# Designing a nanobody against a YolD-like protein

The target is a YolD-like protein from Bacillaceae.

Target sequence: MKLTKPKKVKKPSRPSRDEFELEELANTLTEALEDKAELRLTVWKREDPVRGKVVKMDGNTKLIHIENFTETIKVPFMDILFAQRF

Starting nanobody: QVQLQESGGGLVQAGGSLRLSCTTSGFTFFNGRMSWFRQAPGEEREFVGAIYTLTDSTYYADSVKGRFTISRDNAKNTFYLQMNSLKTEDTAVYYCAAGPKYSRDLSGAKYWGQGTQVTVSS

Predicted starting complex, target first:
């Protein structure tokens, strides 16, 4: 009779991005802020995309403020995996 | 609009240290680029170093690497150039400059300060 060790369960981790990818994301958000454009954001650990206008990019907290008809949602910049205009 | 003002220049002996400050208004600290340039008499403007505030990544000209350090204090809207192990060749008018953001080309900038004189005596 042979005992097997249980497999170690890895915690999910946020996908990594290099500096250029992060700069490109920041550029997209800044342009949308300046243009008052709506974005669809794919956000780590959220089931549904976050949709709305970028109204603030807070350099101290690194939170991006997204406004829609009903609320303002604050999303950590590093949790935004993809941003697109629609 | 971005406004920039340098301070902290002066006369220093070779081997010494000096810290320059650049006070900003209108600068976006989330993902901006702040650069330092210098110009000696009769020379073209020379890139010294830059910081991208998104990741705090810094870049330096080879002539100052290991001796100069760029840092920032968001609460004071200020960027710094710490200059150590100064040489007479570091004598120049030093400029802080901002933008263009989102560019890998470090050779230029969109907004400029008025400059501060640094003189390194032997």
């Amino acid at each position: 009779m042979k005992l097997t060790k249980p497999k170690k369960v890895k915690k999910p981790s946020r996908p990594s991005r290099d500096e250029f990818e992060l700069e490109e994301l920041a550029n997209t958000l800044t342009e949308a802020l300046e243009d008052k454009a709506e974005l669809r954001l794919t956000v780590w650990k959220r089931e549904d995309p976050v949709r709305g206008k970028v109204v603030k990019m807070d350099g101290n907290t690194k939170l991006i403020h997204i406004e829609n008809f009903t609320e303002t949602i604050k999303v950590p910049f590093m949790d935004i995996l993809f941003a697109q205009r629609f | 609009q971005v406004q920039l003002q340098e301070s902290g220049g002066g006369l220093v002996q070779a081997g010494g240290s000096l810290r320059l400050s650049c006070t900003t208004s209108g600068f976006t600290f989330f993902n901006g680029r702040m650069s330092w340039f210098r110009q000696a008499p009769g020379e073209e403007r020379e890139f010294v170093g830059a910081i991208y505030t998104l990741t705090d990544s810094t870049y330096y000209a080879d002539s100052v690497k290991g001796r100069f350090t760029i840092s920032r204090d968001n609460a004071k809207n200020t960027f710094y150039l710490q200059m150590n192990s100064l040489k007479t060749e570091d004598t120049a008018v030093y400029y802080c400059a901002a933008g263009p953001k989102y560019s890998r080309d470090l050779s230029g900038a969109k907004y400029w300060g008025q400059g501060t004189q640094v003189t390194v005596s032997s």

All structures and effects on binding described here are computed predictions, not laboratory measurements.

1. What does K101->R do in the nanobody's CDR3 loop, where the lysine forms a salt bridge with target E34? The modelled interface holds steady, so the starting design remains the current lead. Arginine makes the same bridge, suggesting that either positive side chain serves, although binder Y59 loses its hydrogen bond to target E19.

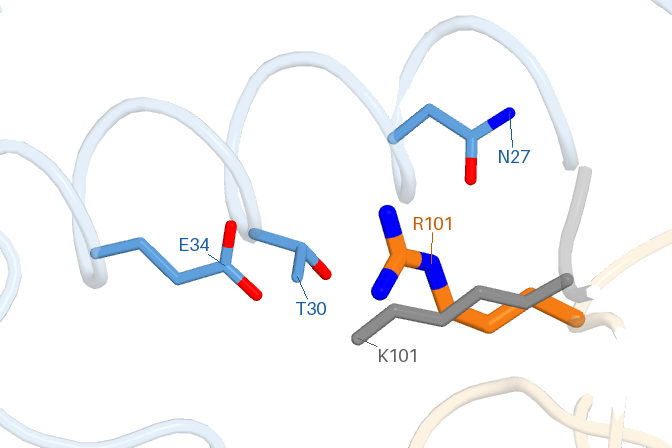
K101->R near target N27, T30 and E34, with the old side chain in gray, the new one in orange and target residues in blue. Here and below, any dashes link polar atoms that lie close in one sampled model; the discussion ignores those that don't recur across predictions.

2. What about Y102->L, at a CDR3 tyrosine that only grazes target E23, A26, N27 and T30? There is little change in the modelled interface, and the substitution is dropped. Leucine finds no lasting contact, while binder K101 gains a salt bridge to target E23 and binder Y59 loses its bond to target E19. The ring seems to contribute little in this design.

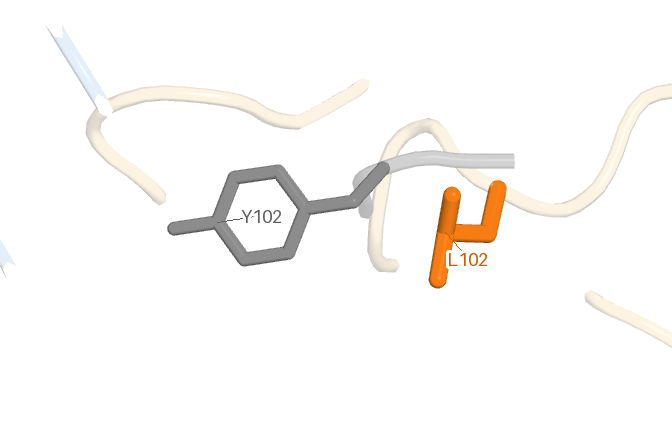
Y102->L, with the old binder laid onto the new pose and no target residue close enough to draw.

3. How does L54->F fare in CDR2, where the leucine rests against target L22, E23 and F77? The modelled interface deteriorates, and leucine stays. The mutant cannot be placed on the target with confidence, so there are no reliable contacts to explain the result.

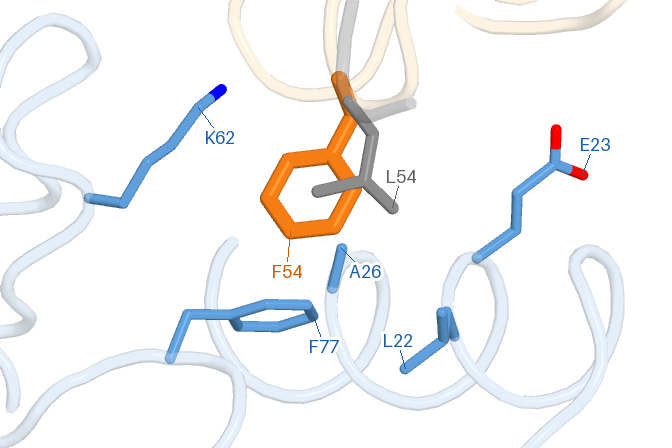
L54->F laid onto the earlier design's pose, beside target L22, E23, A26, K62 and F77.

4. What follows from F30->N, which replaces a CDR1 ring lying against target M57, D58, K62, I64 and F77? The modelled interface improves greatly, and this mutant becomes the current lead. N30 makes a backbone-to-backbone hydrogen bond with target G59. Binder R72 also bonds to that glycine's backbone, binder L54 reaches target I64, and binder R104 forms a salt bridge with target E19. Since N30 bonds through its backbone, the benefit may come from removing the bulky ring and letting the loops settle differently.

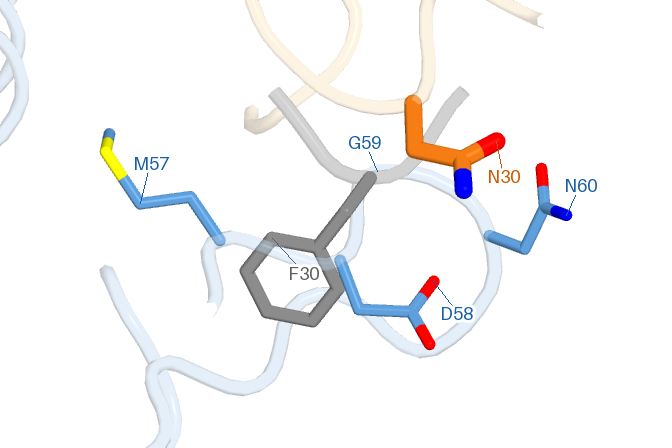
F30->N beside target M57, D58, G59 and N60, with the old binder laid onto the new pose.

5. With binder L54 now nestled against target I64 and F77, what does L54->H do? It makes the modelled interface deteriorate sharply and is discarded. No dependable pose emerges, but a polar, rigid ring is plausibly a poor partner for these two hydrophobic residues.

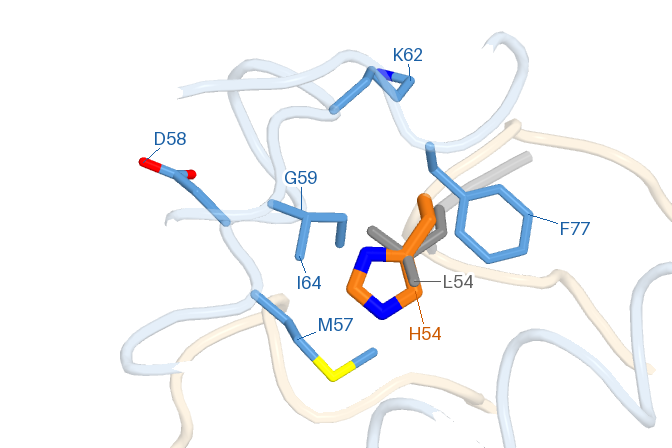
L54->H with target M57, K62, I64 and F77 among the surrounding residues.

6. How does N31->R play out in CDR1, where the asparagine leans on target M57? The modelled interface deteriorates severely, so the current lead stands. Arginine still touches M57, reaches target L33 and forms a salt bridge with target E34. These added contacts do not explain the setback, though the long side chain may be hard to accommodate.

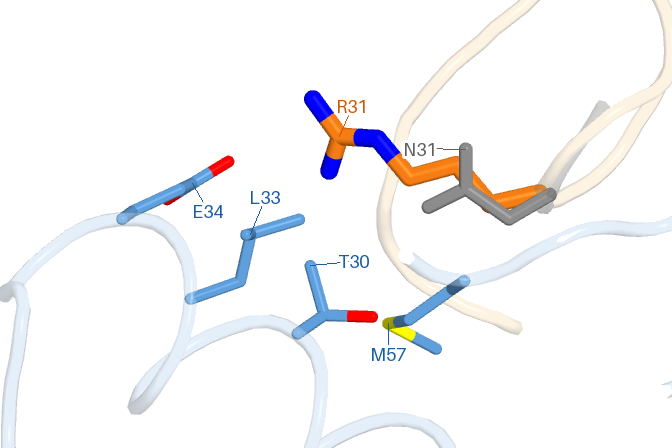
N31->R beside target T30, L33, E34 and M57.

7. Does A109->P matter, at a CDR3 alanine with no consistent target contact? The modelled interface deteriorates, and alanine is retained. Proline makes no steady contact either, but binder Y102 loses its hold on target A26 and N27, and binder R104 loses its bridge to target E19. Proline restricts the backbone and probably shifts the rest of the loop.

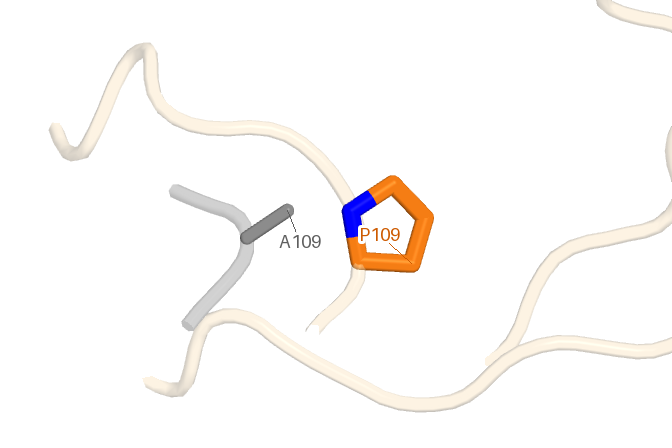
A109->P, with no target residue near enough to draw.

8. What comes of Y59->F, which takes the hydroxyl off a CDR2 tyrosine lying against target E19? The modelled interface improves, and the substitution joins F30->N in the current lead. Phenylalanine only brushes E19, and no new contact accounts for the gain.

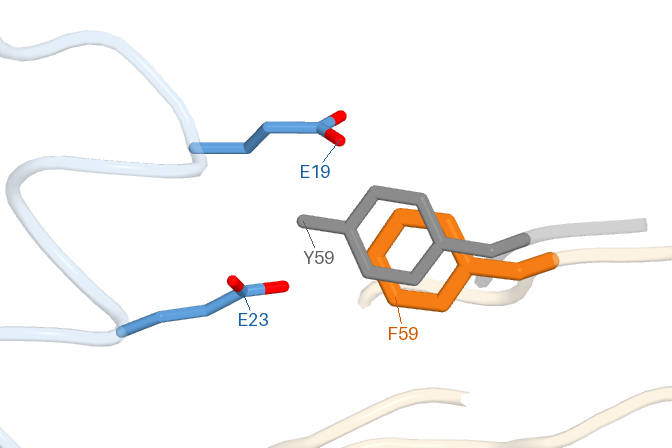
Y59->F beside target E19 and E23.

9. How does L54->F behave in this background, where the leucine contacts target I64 and F77? The modelled interface deteriorates steeply, and the mutant is set aside. Its pose is again uncertain. With both phenylalanine and histidine faring poorly, the site may prefer leucine's smaller, branched shape to a flat ring.

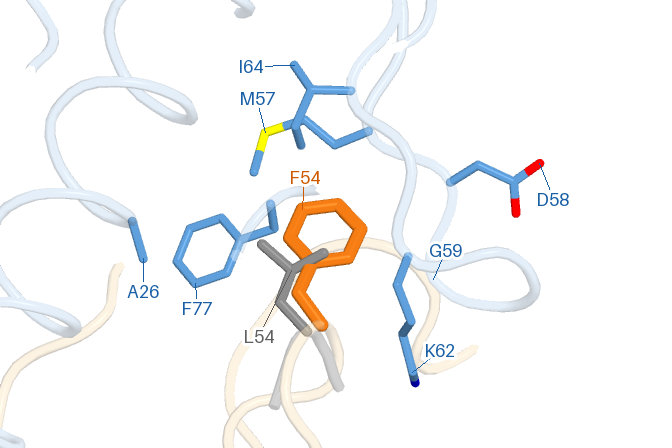
L54->F among target residues including A26, M57, K62, I64 and F77.

10. What happens with N31->F, which swaps the asparagine beside target M57 for a hydrophobic ring? The result is a large deterioration of the modelled interface, so N31 stays. Phenylalanine keeps the M57 contact, and binder K101 gains a salt bridge to target E31. Neither explains the loss, but as with arginine, extra bulk is a possible cause.

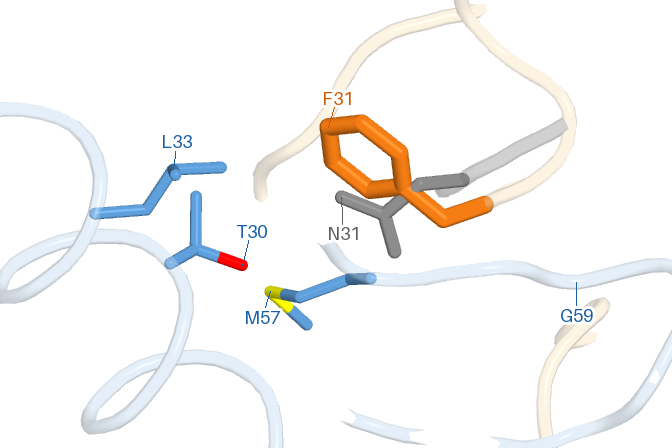
N31->F beside target T30, L33, M57 and G59.

11. What is the effect of T55->Y, at a CDR2 threonine that touches target F77? The modelled interface improves, and the current lead takes on this substitution too. Tyrosine lies against target E19, L22 and F77, and hydrogen bonds to E19 and the backbone of target E23. Binder Y52 now also contacts E19, and binder S57 hydrogen bonds to it. The larger side chain likely helps by spanning the gap between F77 and the acidic helix.

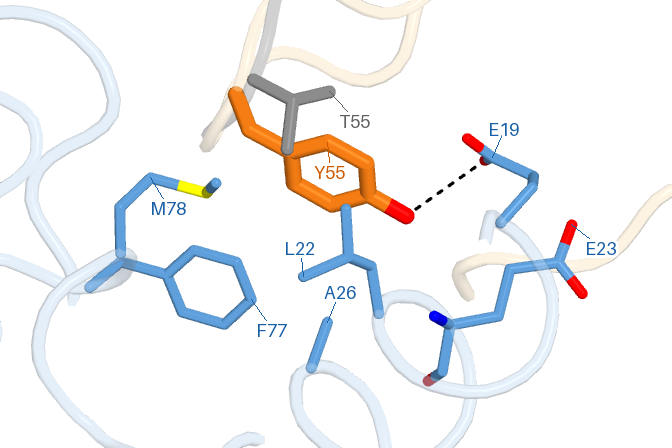
T55->Y beside target E19, L22, E23, A26, F77 and M78.

12. What does Y55->F change, given that this tyrosine touches target E19, L22 and F77 and hydrogen bonds to E19 and the E23 backbone? The modelled interface is about as good as before, and tyrosine stays. Phenylalanine loses the hydrogen bonds but sits against target L22, E23 and F77. Binder Y102 picks up E23, while binder R104 switches its bridge from E23 to E19. The ring's packing therefore seems more important than the hydroxyl.

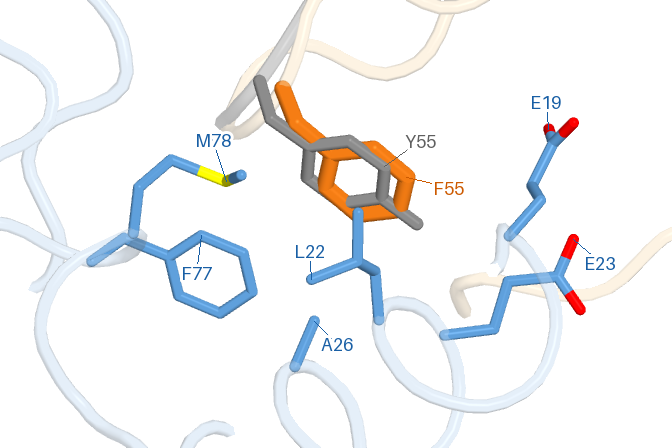
Y55->F beside target E19, L22, E23, A26, F77 and M78.

13. With Y55 in the nanobody and its N31 still against target M57, how does N31->F turn out? The modelled interface deteriorates, leaving the current lead in place. F31 has no stable contact. Binder L54 gains target K62, but binder N30, Y52 and R104 lose their links to target G59, E19 and E23, respectively. A large residue here may disturb the seating of all three loops.

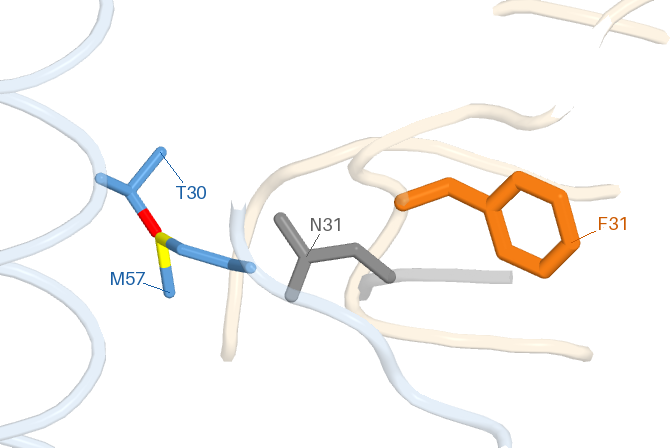
N31->F beside target T30 and M57.

14. What does K101->R do now that the lysine merely skims target N27? The modelled interface stays roughly level, and lysine is kept. Arginine forms salt bridges with target E31 and E34. Such pairs may gain little overall, because charged groups must shed water to meet.

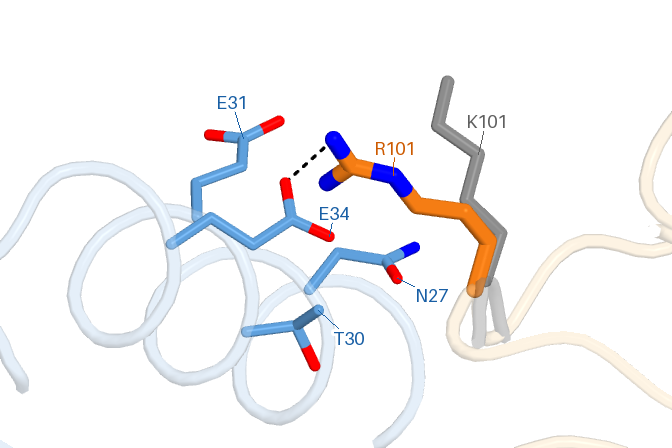
K101->R beside target N27, T30, E31 and E34.

15. How does Y102->L fare when the tyrosine rests on target A26 and has a backbone hydrogen bond to target N27? This time the modelled interface deteriorates sharply, and the mutant is rejected. Leucine contacts target E23 instead. Binder R33, T53 and L54 gain contacts with target N27, G59 and K62, respectively, but L54 leaves target I64 and binder Y55 loses its bond to target E19. A tyrosine that was replaceable at the start now appears to help hold the pose.

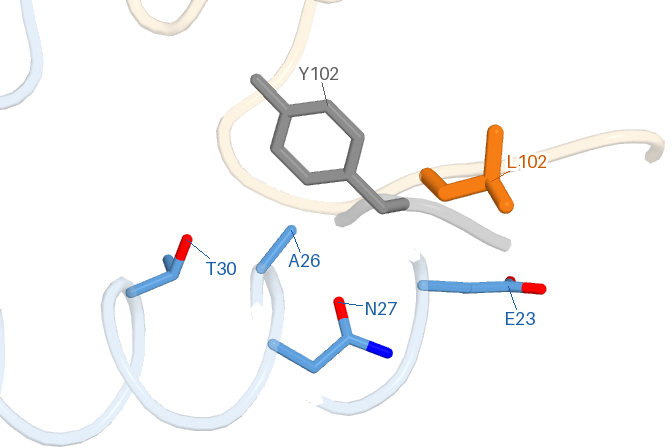
Y102->L beside target E23, A26, N27 and T30.

16. And what of Y102->K, which puts a positive charge in place of the same tyrosine at target A26 and N27? The modelled interface deteriorates heavily, so Y102 remains. Lysine hardly reaches N27. Binder R33 gains a bridge to target E23, binder N30 trades its bond with target G59 for contacts with target L33 and M57, and binder Y52 and Y55 lose interactions with target E19. Like leucine, lysine probably cannot stand in for the ring against this helix.

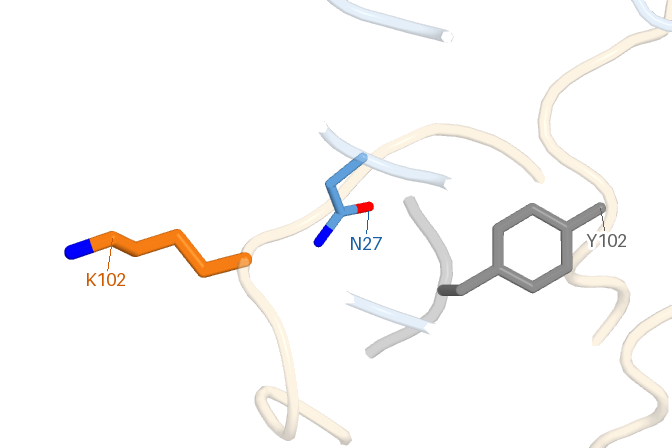
Y102->K beside target N27, with the old binder laid onto the new pose.

The best design overall is F30->N/T55->Y/Y59->F. Its interface is predicted with confidence and is greatly improved over the starting model.

Final nanobody: QVQLQESGGGLVQAGGSLRLSCTTSGFTFNNGRMSWFRQAPGEEREFVGAIYTLYDSTFYADSVKGRFTISRDNAKNTFYLQMNSLKTEDTAVYYCAAGPKYSRDLSGAKYWGQGTQVTVSS

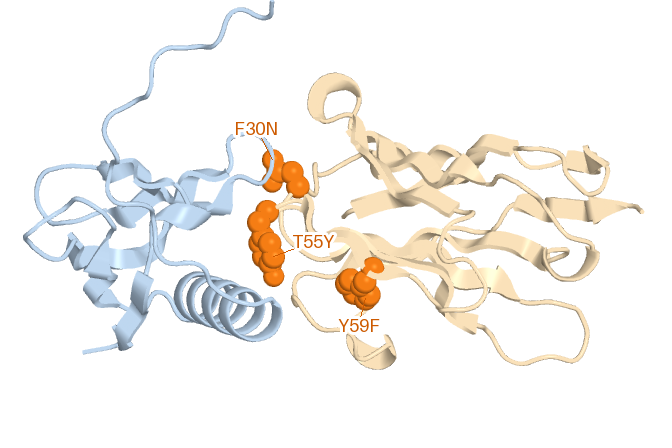
The final complex, with the target in pale blue, the binder in pale orange and the side chains changed by F30->N/T55->Y/Y59->F as orange spheres.

The predictions favor a binder that covers the target's hydrophobic L22, I64 and F77 with CDR2, using leucine at position 54 and an aromatic ring at 55. In CDR1 they favor asparagine over phenylalanine at 30, where the backbone pairs with target G59, and a compact asparagine at 31 beside target M57. In this arrangement, CDR3 does best with tyrosine at 102, against target A26 and N27.

Polar contacts surround these positions: binder Y52, S57 and R104 engage the target's acidic E19 and E23, while binder T53 and D56 engage target K62. On the binder, phenylalanine is preferred to tyrosine at 59 for unclear reasons, and lysine and arginine serve about equally at 101. The substitutions to avoid, according to the models, are rings at 54, bulky residues at 31, leucine or lysine at 102 once its tyrosine is engaged, and proline at 109.